The binder covers a surface of the Replicative helicase inhibitor G39P N-terminal domain-containing protein from Mycobacterium, made up of a long, proline-rich loop and a helix bearing aromatic and aliphatic side chains.

Target sequence: MITAEDVLDALTKAAAYDTSHTPKTSNILIAAWVEHFQQYAPAVQRADLLAAVSEYHREPRDRMLQPADLSAIARALRRDNTSDEPPPAPPAAEPADYPPHWTPTHRVNAYWAALNAHTTPASQDEWENLLKQAANQEHAQ

Starting design, a three-helix minibinder of 66 residues: SSPADRVLYDLADLAEEFPDYAPLLRRIYADVRRSMPEFTAEYERQLRALMAEIRRRGEEDRRRRQ

Computed backbone of the complex, before any changes:
């Protein structure tokens, strides 16, 4: 996730390319840029953002830099860097055999149980046992 | 960019930021990807609550290590 420090560094880099069309940093502006990346480019990393500044400035620009100018490029750079690298889990738990009657809500409850148990089950039996353990803990509270 | 696509992006980002939680987050990612036709606003809300808690725990874990 892009941080305020990442935005500050990106805007500093952009100002080195074109001071006149780079917004002046402020806490409010930086927070707005962080919010933009959280909403529209959540998978973008620091390196993608910094590379997007360079890519943006491969051509002359004659308007004020907006966060969407960089987030679009950063998403494309991130996709190129990971297009053959989706989340790196080869789904060793894939196909995880959930019990056949499980709904999306059952899956979410199982995710909570896995989070609390610090484990990631690999089979239907392990998922069922995890939920039984979690249900027993919930009743004991 | 559908709500499901945005959740997928957020899950990948969270997994990269907090590696201790990556195995679970990658499982959730795979499940969301396979369940796109069943992706509802309710499912999204439930996933977002879980993701927020993972972020909170990951930030707490990071502070303990400092």
């Amino acid at each position: 996730m892009i941080t305020a420090e990442d935005v500050l560094d990106a805007l500093t880099k952009a100002a080195a390319y074109d001071t006149s069309h780079t917004p002046k940093t402020s806490n409010i502006l930086i927070a707005a840029w962080v919010e933009h990346f959280q909403q529209y480019a959540p998978a973008v990393q620091r390196a993608d953002l910094l590379a997007a500044v360079s890519e943006y400035h491969r051509e002359p620009r004659d308007r004020m830099l907006q966060p969407a100018d960089l987030s679009a490029i950063a998403r494309a750079l991130r996709r190129d860097n990971t297009s053959d690298e989706p989340p790196p889990a080869p789904p060793a738990a894939e196909p995880a055999d959930y019990p056949p009657h499980w709904t999306p809500t059952h899956r979410v409850n199982a995710y909570w149980a896995a989070l609390n148990a610090h484990t990631t089950p690999a089979s239907q039996d392990e998922w069922e046992n995890l939920l039984k353990q979690a249900a027993n803990q919930e009743h004991a509270q | 960019s559908s709500p499901a696509d945005r959740v997928l992006y957020d899950l990948a980002d969270l997994a990269e930021e907090f590696p201790d939680y990556a195995p679970l987050l990658r499982r959730i990612y795979a499940d969301v990807r396979r369940s796109m036709p069943e992706f509802t606003a309710e499912y999204e809300r439930q996933l977002r609550a879980l993701m927020a808690e993972i972020r909170r725990r990951g930030e707490e874990d990071r502070r303990r290590r400092q």

All structures and binding outcomes here come from computational prediction, not from measurement. Each mutant is compared with the current lead, the best design up to that point.

## Mutant 1

Q: What does Y9W/D31W do to the starting design?

A: Predicted binding is stronger, and both swaps are kept. On binder helix 2, D31 hydrogen-bonds to target Y98 and Y111. W31 instead bonds to the target's A96 backbone and lies against D97, Y98, W102, R107, Y111 and W127. On helix 1, Y9 only grazes target R79, whereas W9 rests on R79, P86 and P87. Both large rings plausibly bury more surface, though their contributions cannot be separated.

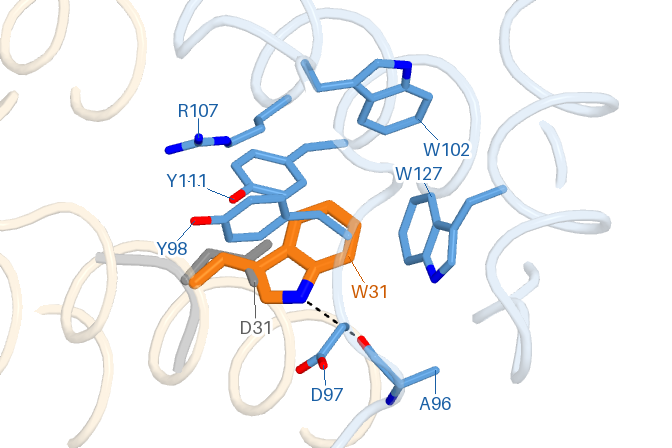
D31W beside target Y98, W102, Y111 and W127, with the old binder laid onto the new pose, the old side chain gray, the new one orange and target residues blue. In every panel, a dashed line is a polar contact in that particular model; the text goes by what most predictions agree on, which may be fewer bonds.

## Mutant 2

Q: How does I28Y/R33L, on helix 2, fare?

A: It is predicted to bind much more weakly. Binder Y28 meets target Y111, as I28 does, and adds a backbone hydrogen bond, while L33 gives up arginine's faint contact with the target loop. Binder D13 loses its salt bridge to target R79, and binder L24 its backbone hydrogen bond to target T120. Tyrosine may be too bulky here.

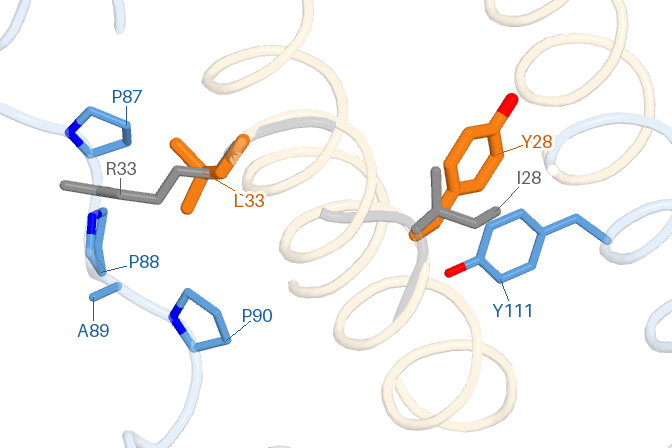
I28Y/R33L with target P87 to P90 and Y111.

## Mutant 3

Q: Is R6E/R34K/Q46I expected to help or hurt?

A: It is expected to hurt. Binder R34 forms salt bridges with target E94 and D97, which K34 fails to keep despite its matching charge, a possible cause. Binder position 6 trades a bridge to target D80 for one to R79, and position 46 stays against target V108.

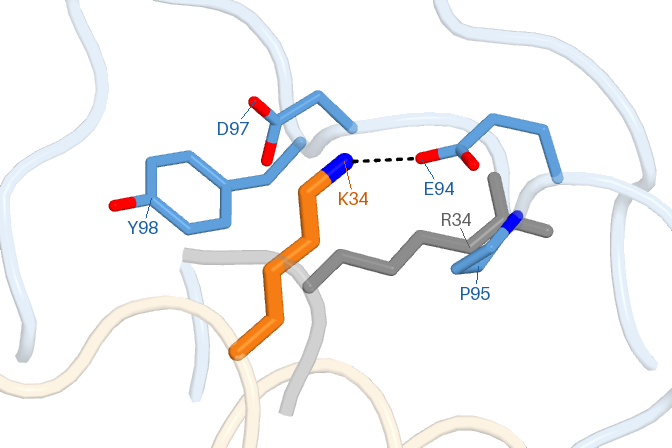
R34K near target E94, P95, D97 and Y98.

## Mutant 4

Q: What follows from L8V/A30P?

A: Predicted binding is reduced. The shorter binder V8 hardly reaches target P87, where L8 rests, and binder P30 loses alanine's contact with target P95. Proline may also strain the middle of helix 2, since it cannot donate a backbone hydrogen bond.

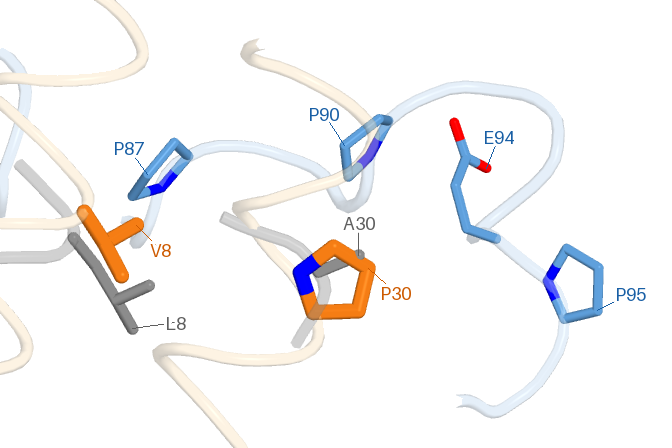
L8V/A30P alongside target P87, P90, E94 and P95.

## Mutant 5

Q: How does E16K/L24Y compare with the current lead?

A: Its predicted binding is far weaker. Binder L24 sits on target A114 and L115 and makes a backbone hydrogen bond to T120. Y24 meets target Y111 and A114 instead, and the binder shifts, suggesting that the ring fits poorly. Binder K16 sheds only marginal contacts with target P42 and R75.

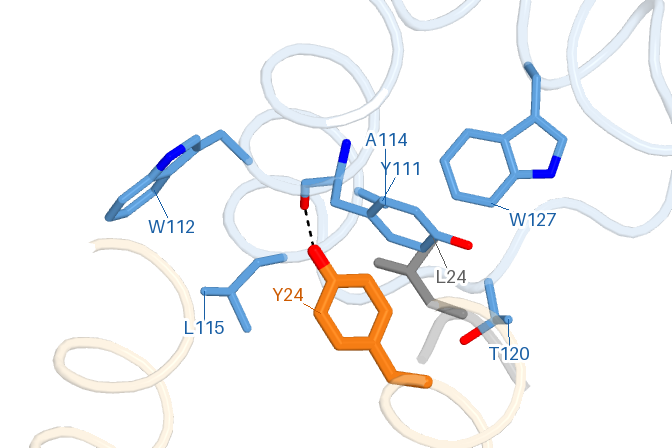
L24Y among target Y111, A114, L115 and T120.

## Mutant 6

Q: What is the effect of R6E/W9Y/W31D?

A: These swaps are predicted to impair binding. Binder D31 regains hydrogen bonds to target Y98 and Y111 but covers less of the aromatic cluster than W31. Binder E6 and Y9 find no lasting partner, the binder moves, and its salt bridges to target R75 and R79 disappear. Removing both tryptophans probably explains much of this.

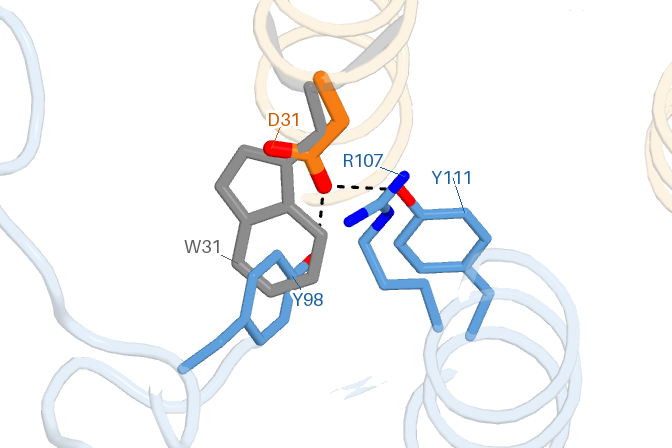
W31D with target Y98, R107 and Y111, the old binder superimposed on the new pose.

## Mutant 7

Q: What happens with R6E/R27P?

A: Predicted binding is improved, making this the current lead. Binder R6 pairs with target D80 but sits near the like-charged R79, whereas E6 forms a salt bridge with R79. Binder P27 retains arginine's contacts with target P95 and W127, loses its hydrogen bond to the P121 backbone and adds T120. Relieving repulsion may help, but R6E also appears in two mutants with weaker predicted binding, so it guarantees nothing.

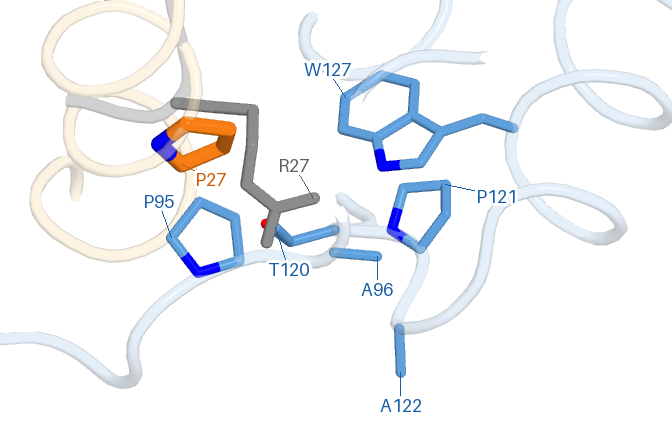
R27P beside target P95, T120, P121 and W127.

## Mutant 8

Q: How does the design respond to L50H/R55K, on helix 3?

A: Predicted binding is sharply reduced, and the binder cannot be placed reliably. In the current lead, binder L50 lies against target Y111 and W112, while binder R55 merely brushes target Q38 and P42. Putting polar histidine into a hydrophobic contact seems the likelier cause.

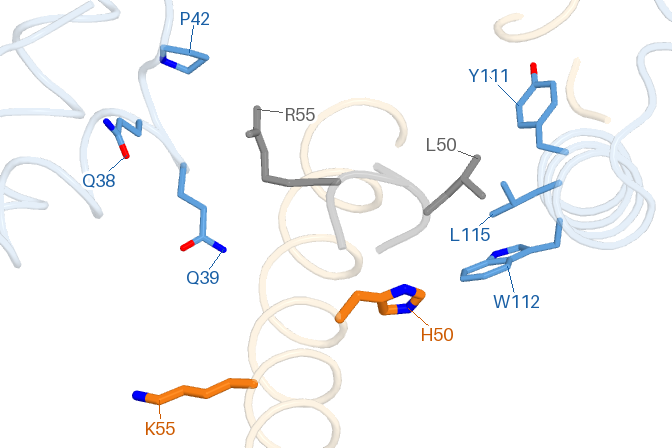
L50H/R55K laid onto the earlier design's pose, near target Q38, P42, Y111 and W112.

## Mutant 9

Q: Which way does E17M/R55V move predicted binding?

A: It becomes weaker. Both original residues scarcely reach the target, whereas binder M17 touches target A43 and binder V55 touches target M1. Meanwhile, binder L8 leaves target P87, and binder W9 exchanges target T82 and P88 for P86. New contacts at the edge may not repay a disturbed hold on the loop.

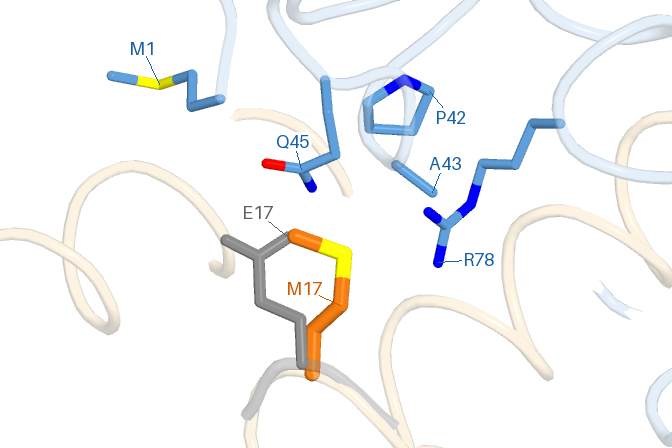
E17M near target M1, P42 and A43, with the old binder overlaid on the new pose.

## Mutant 10

Q: What comes of D5W/P27A/M51L?

A: This mutant is predicted to bind more tightly, and all three swaps carry forward. Binder D5 hardly meets target P87, but W5 spreads across E85, P86 and P87, and aromatic rings generally pair well with proline. Binder A27 touches the target more lightly than P27, while nearby L24 recovers its contact with target Y111 and backbone hydrogen bond to T120. Binder position 51 has no stable target contact either way. No single swap can claim the gain.

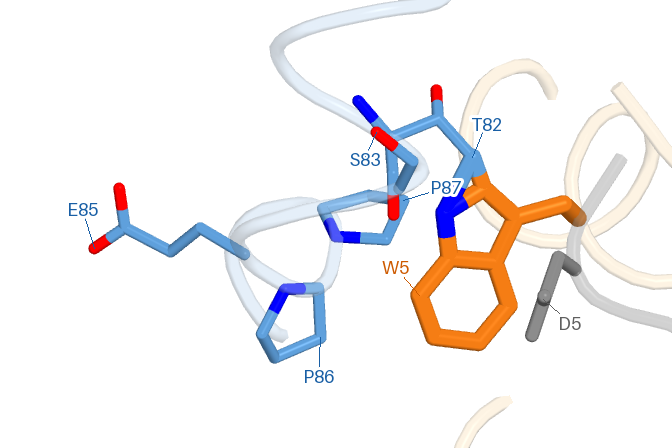
D5W against target E85, P86 and P87.

## Mutant 11

Q: What is predicted for A15R/L47M?

A: Binding is predicted to be much weaker, with no dependable bound arrangement. In the current lead, binder A15 nestles against target P90 and binder L47 against target Y111. Arginine may be too large for alanine's space, or methionine may fit less well than leucine.

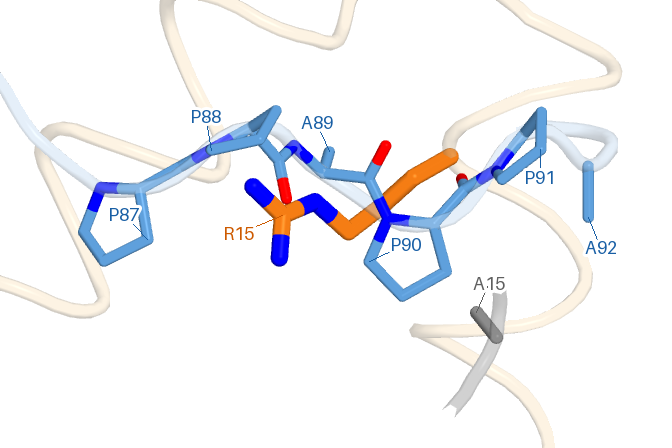
A15R placed on the earlier design's pose, beside target P87 to A92.

## Mutant 12

Q: How does A30T/L47F/I54V perform?

A: It is expected to hurt binding badly. Binder T30 still touches target P95, binder V54 still touches target L115, and binder F47 adds target V108 to leucine's contact with Y111. These contacts do not explain the drop.

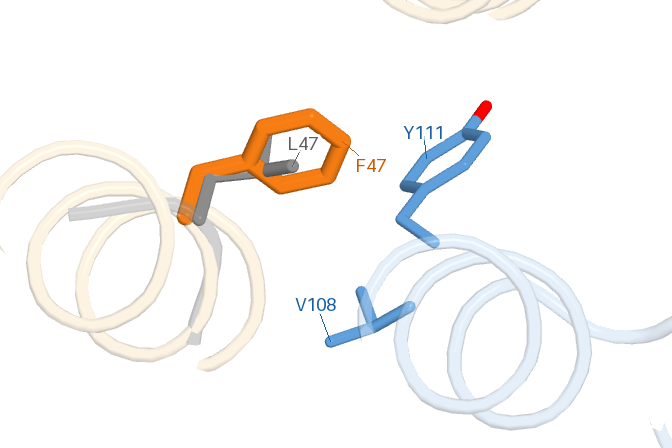
L47F with target V108 and Y111, the old binder laid onto the new pose.

## Mutant 13

Q: What does A27G/W31S do?

A: Predicted binding is greatly reduced. Binder S31 hydrogen-bonds to target Y98 and Y111 but lacks tryptophan's reach to W102, R107 and W127. Binder G27 loses alanine's faint contacts with target T120 and W127 and may loosen helix 2. As with aspartate, polar bonds at position 31 seem a poor substitute for a broad ring.

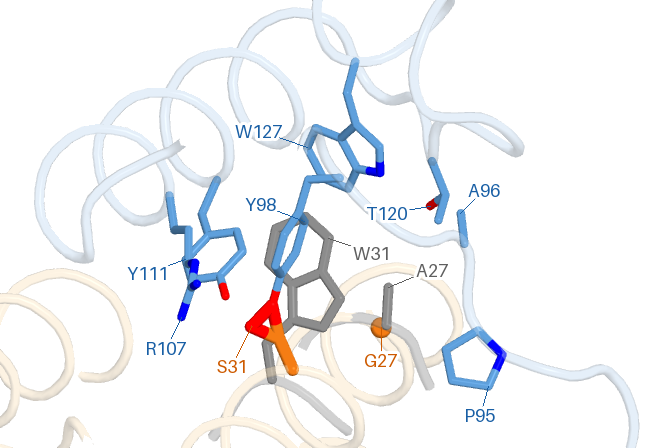
A27G/W31S among target P95, Y98, Y111 and W127.

## Mutant 14

Q: Where does W9E/W31D/R34N stand against the current lead?

A: It is predicted to bind far more weakly. Binder E9 keeps target P87 but loses P88. Binder D31 gains a salt bridge to target R107 yet lets go of W102 and W127, and binder N34 lacks arginine's bridge to target D97. The binder shifts, perhaps because several anchors go at once.

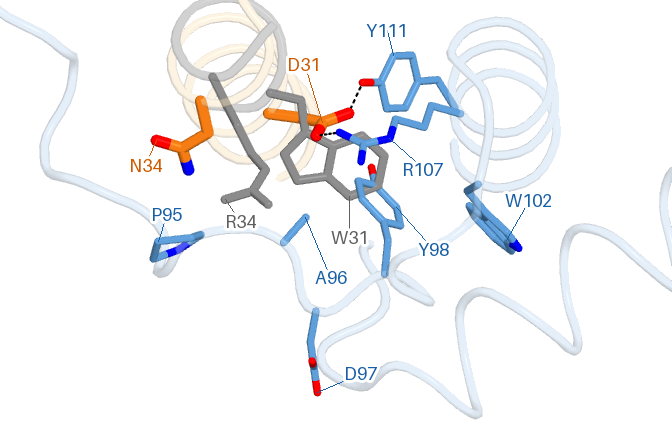
W31D/R34N near target D97, Y98, W102, R107 and Y111.

## Mutant 15

Q: What results from L8M/P23H/I28A?

A: Predicted binding is weaker. Each swapped residue keeps its target partners: P87 for M8, A92 and T120 for H23, and Y111 for A28. Elsewhere, binder A12 and L25 lose target P88 and P90, respectively. The cause is unclear, though alanine may underfill the space beside target Y111.

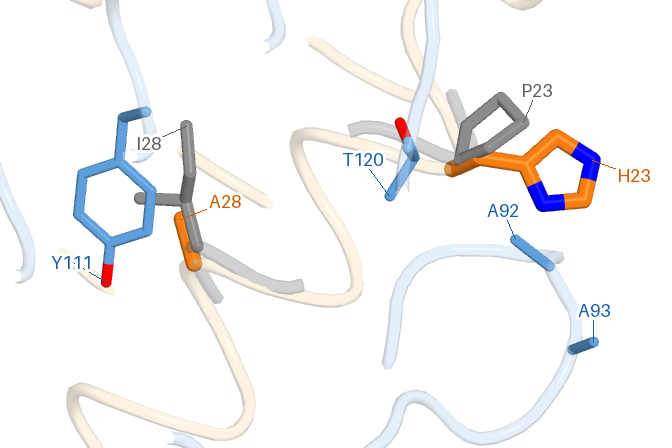
P23H/I28A with target A92, Y111 and T120.

## Mutant 16

Q: How does W9L/R57Y affect the design?

A: The pair is predicted to impair binding severely. Binder L9 keeps target P87 and gains R79, but both it and binder A12 lose target P88. Binder Y57 preserves arginine's contact with target L115 and hydrogen bond to N116, and adds H118. Poorer coverage of the loop may contribute, though the contact changes look small for such a loss.

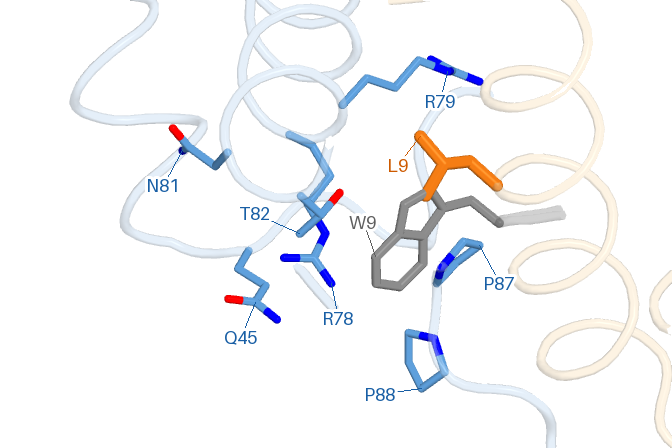
W9L beside target R79, T82, P87 and P88.

## What this target wants

The best design overall is mutant 10, with a confidently modelled interface and far stronger predicted binding than the starting design. It differs from the start by D5W/R6E/Y9W/R27A/D31W/M51L.

Final sequence: SSPAWEVLWDLADLAEEFPDYAPLLRAIYAWVRRSMPEFTAEYERQLRALLAEIRRRGEEDRRRRQ

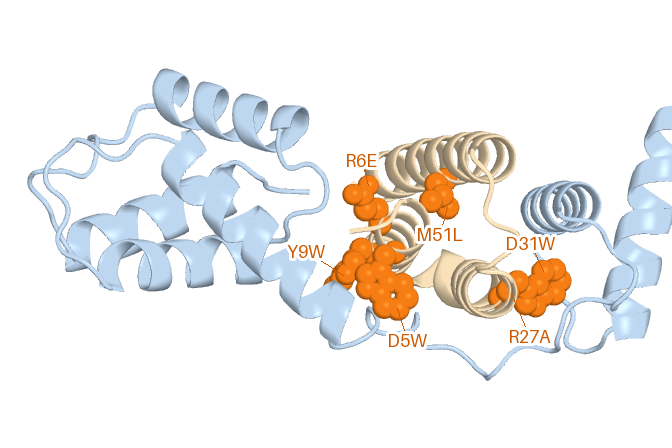
The whole final complex, with the target pale blue, the binder pale orange and side chains that differ from the start as orange spheres.

Because every mutant combines swaps, preferences at single positions are inferences. The predictions favor broad nonpolar coverage of the target's proline-rich loop, supplied by binder W5, L8, W9 and Y29, with small alanines at 12, 15 and 30. They also favor tryptophan at binder position 31, reaching target Y98, W102, Y111 and W127.

Along the target helix carrying Y111, W112 and L115, the preferred binder side chains are aliphatic: L24, I28, L47, L50 and I54. Around them, binder R34 pairs with target D97, binder E38 with target R107, and binder R57 with target N116.

The predictions argue against small polar residues at binder position 31, replacing W9 or R34, aromatic rings at 24, 28 or 47, histidine at 50, a long charged side chain at 15 and proline at 30.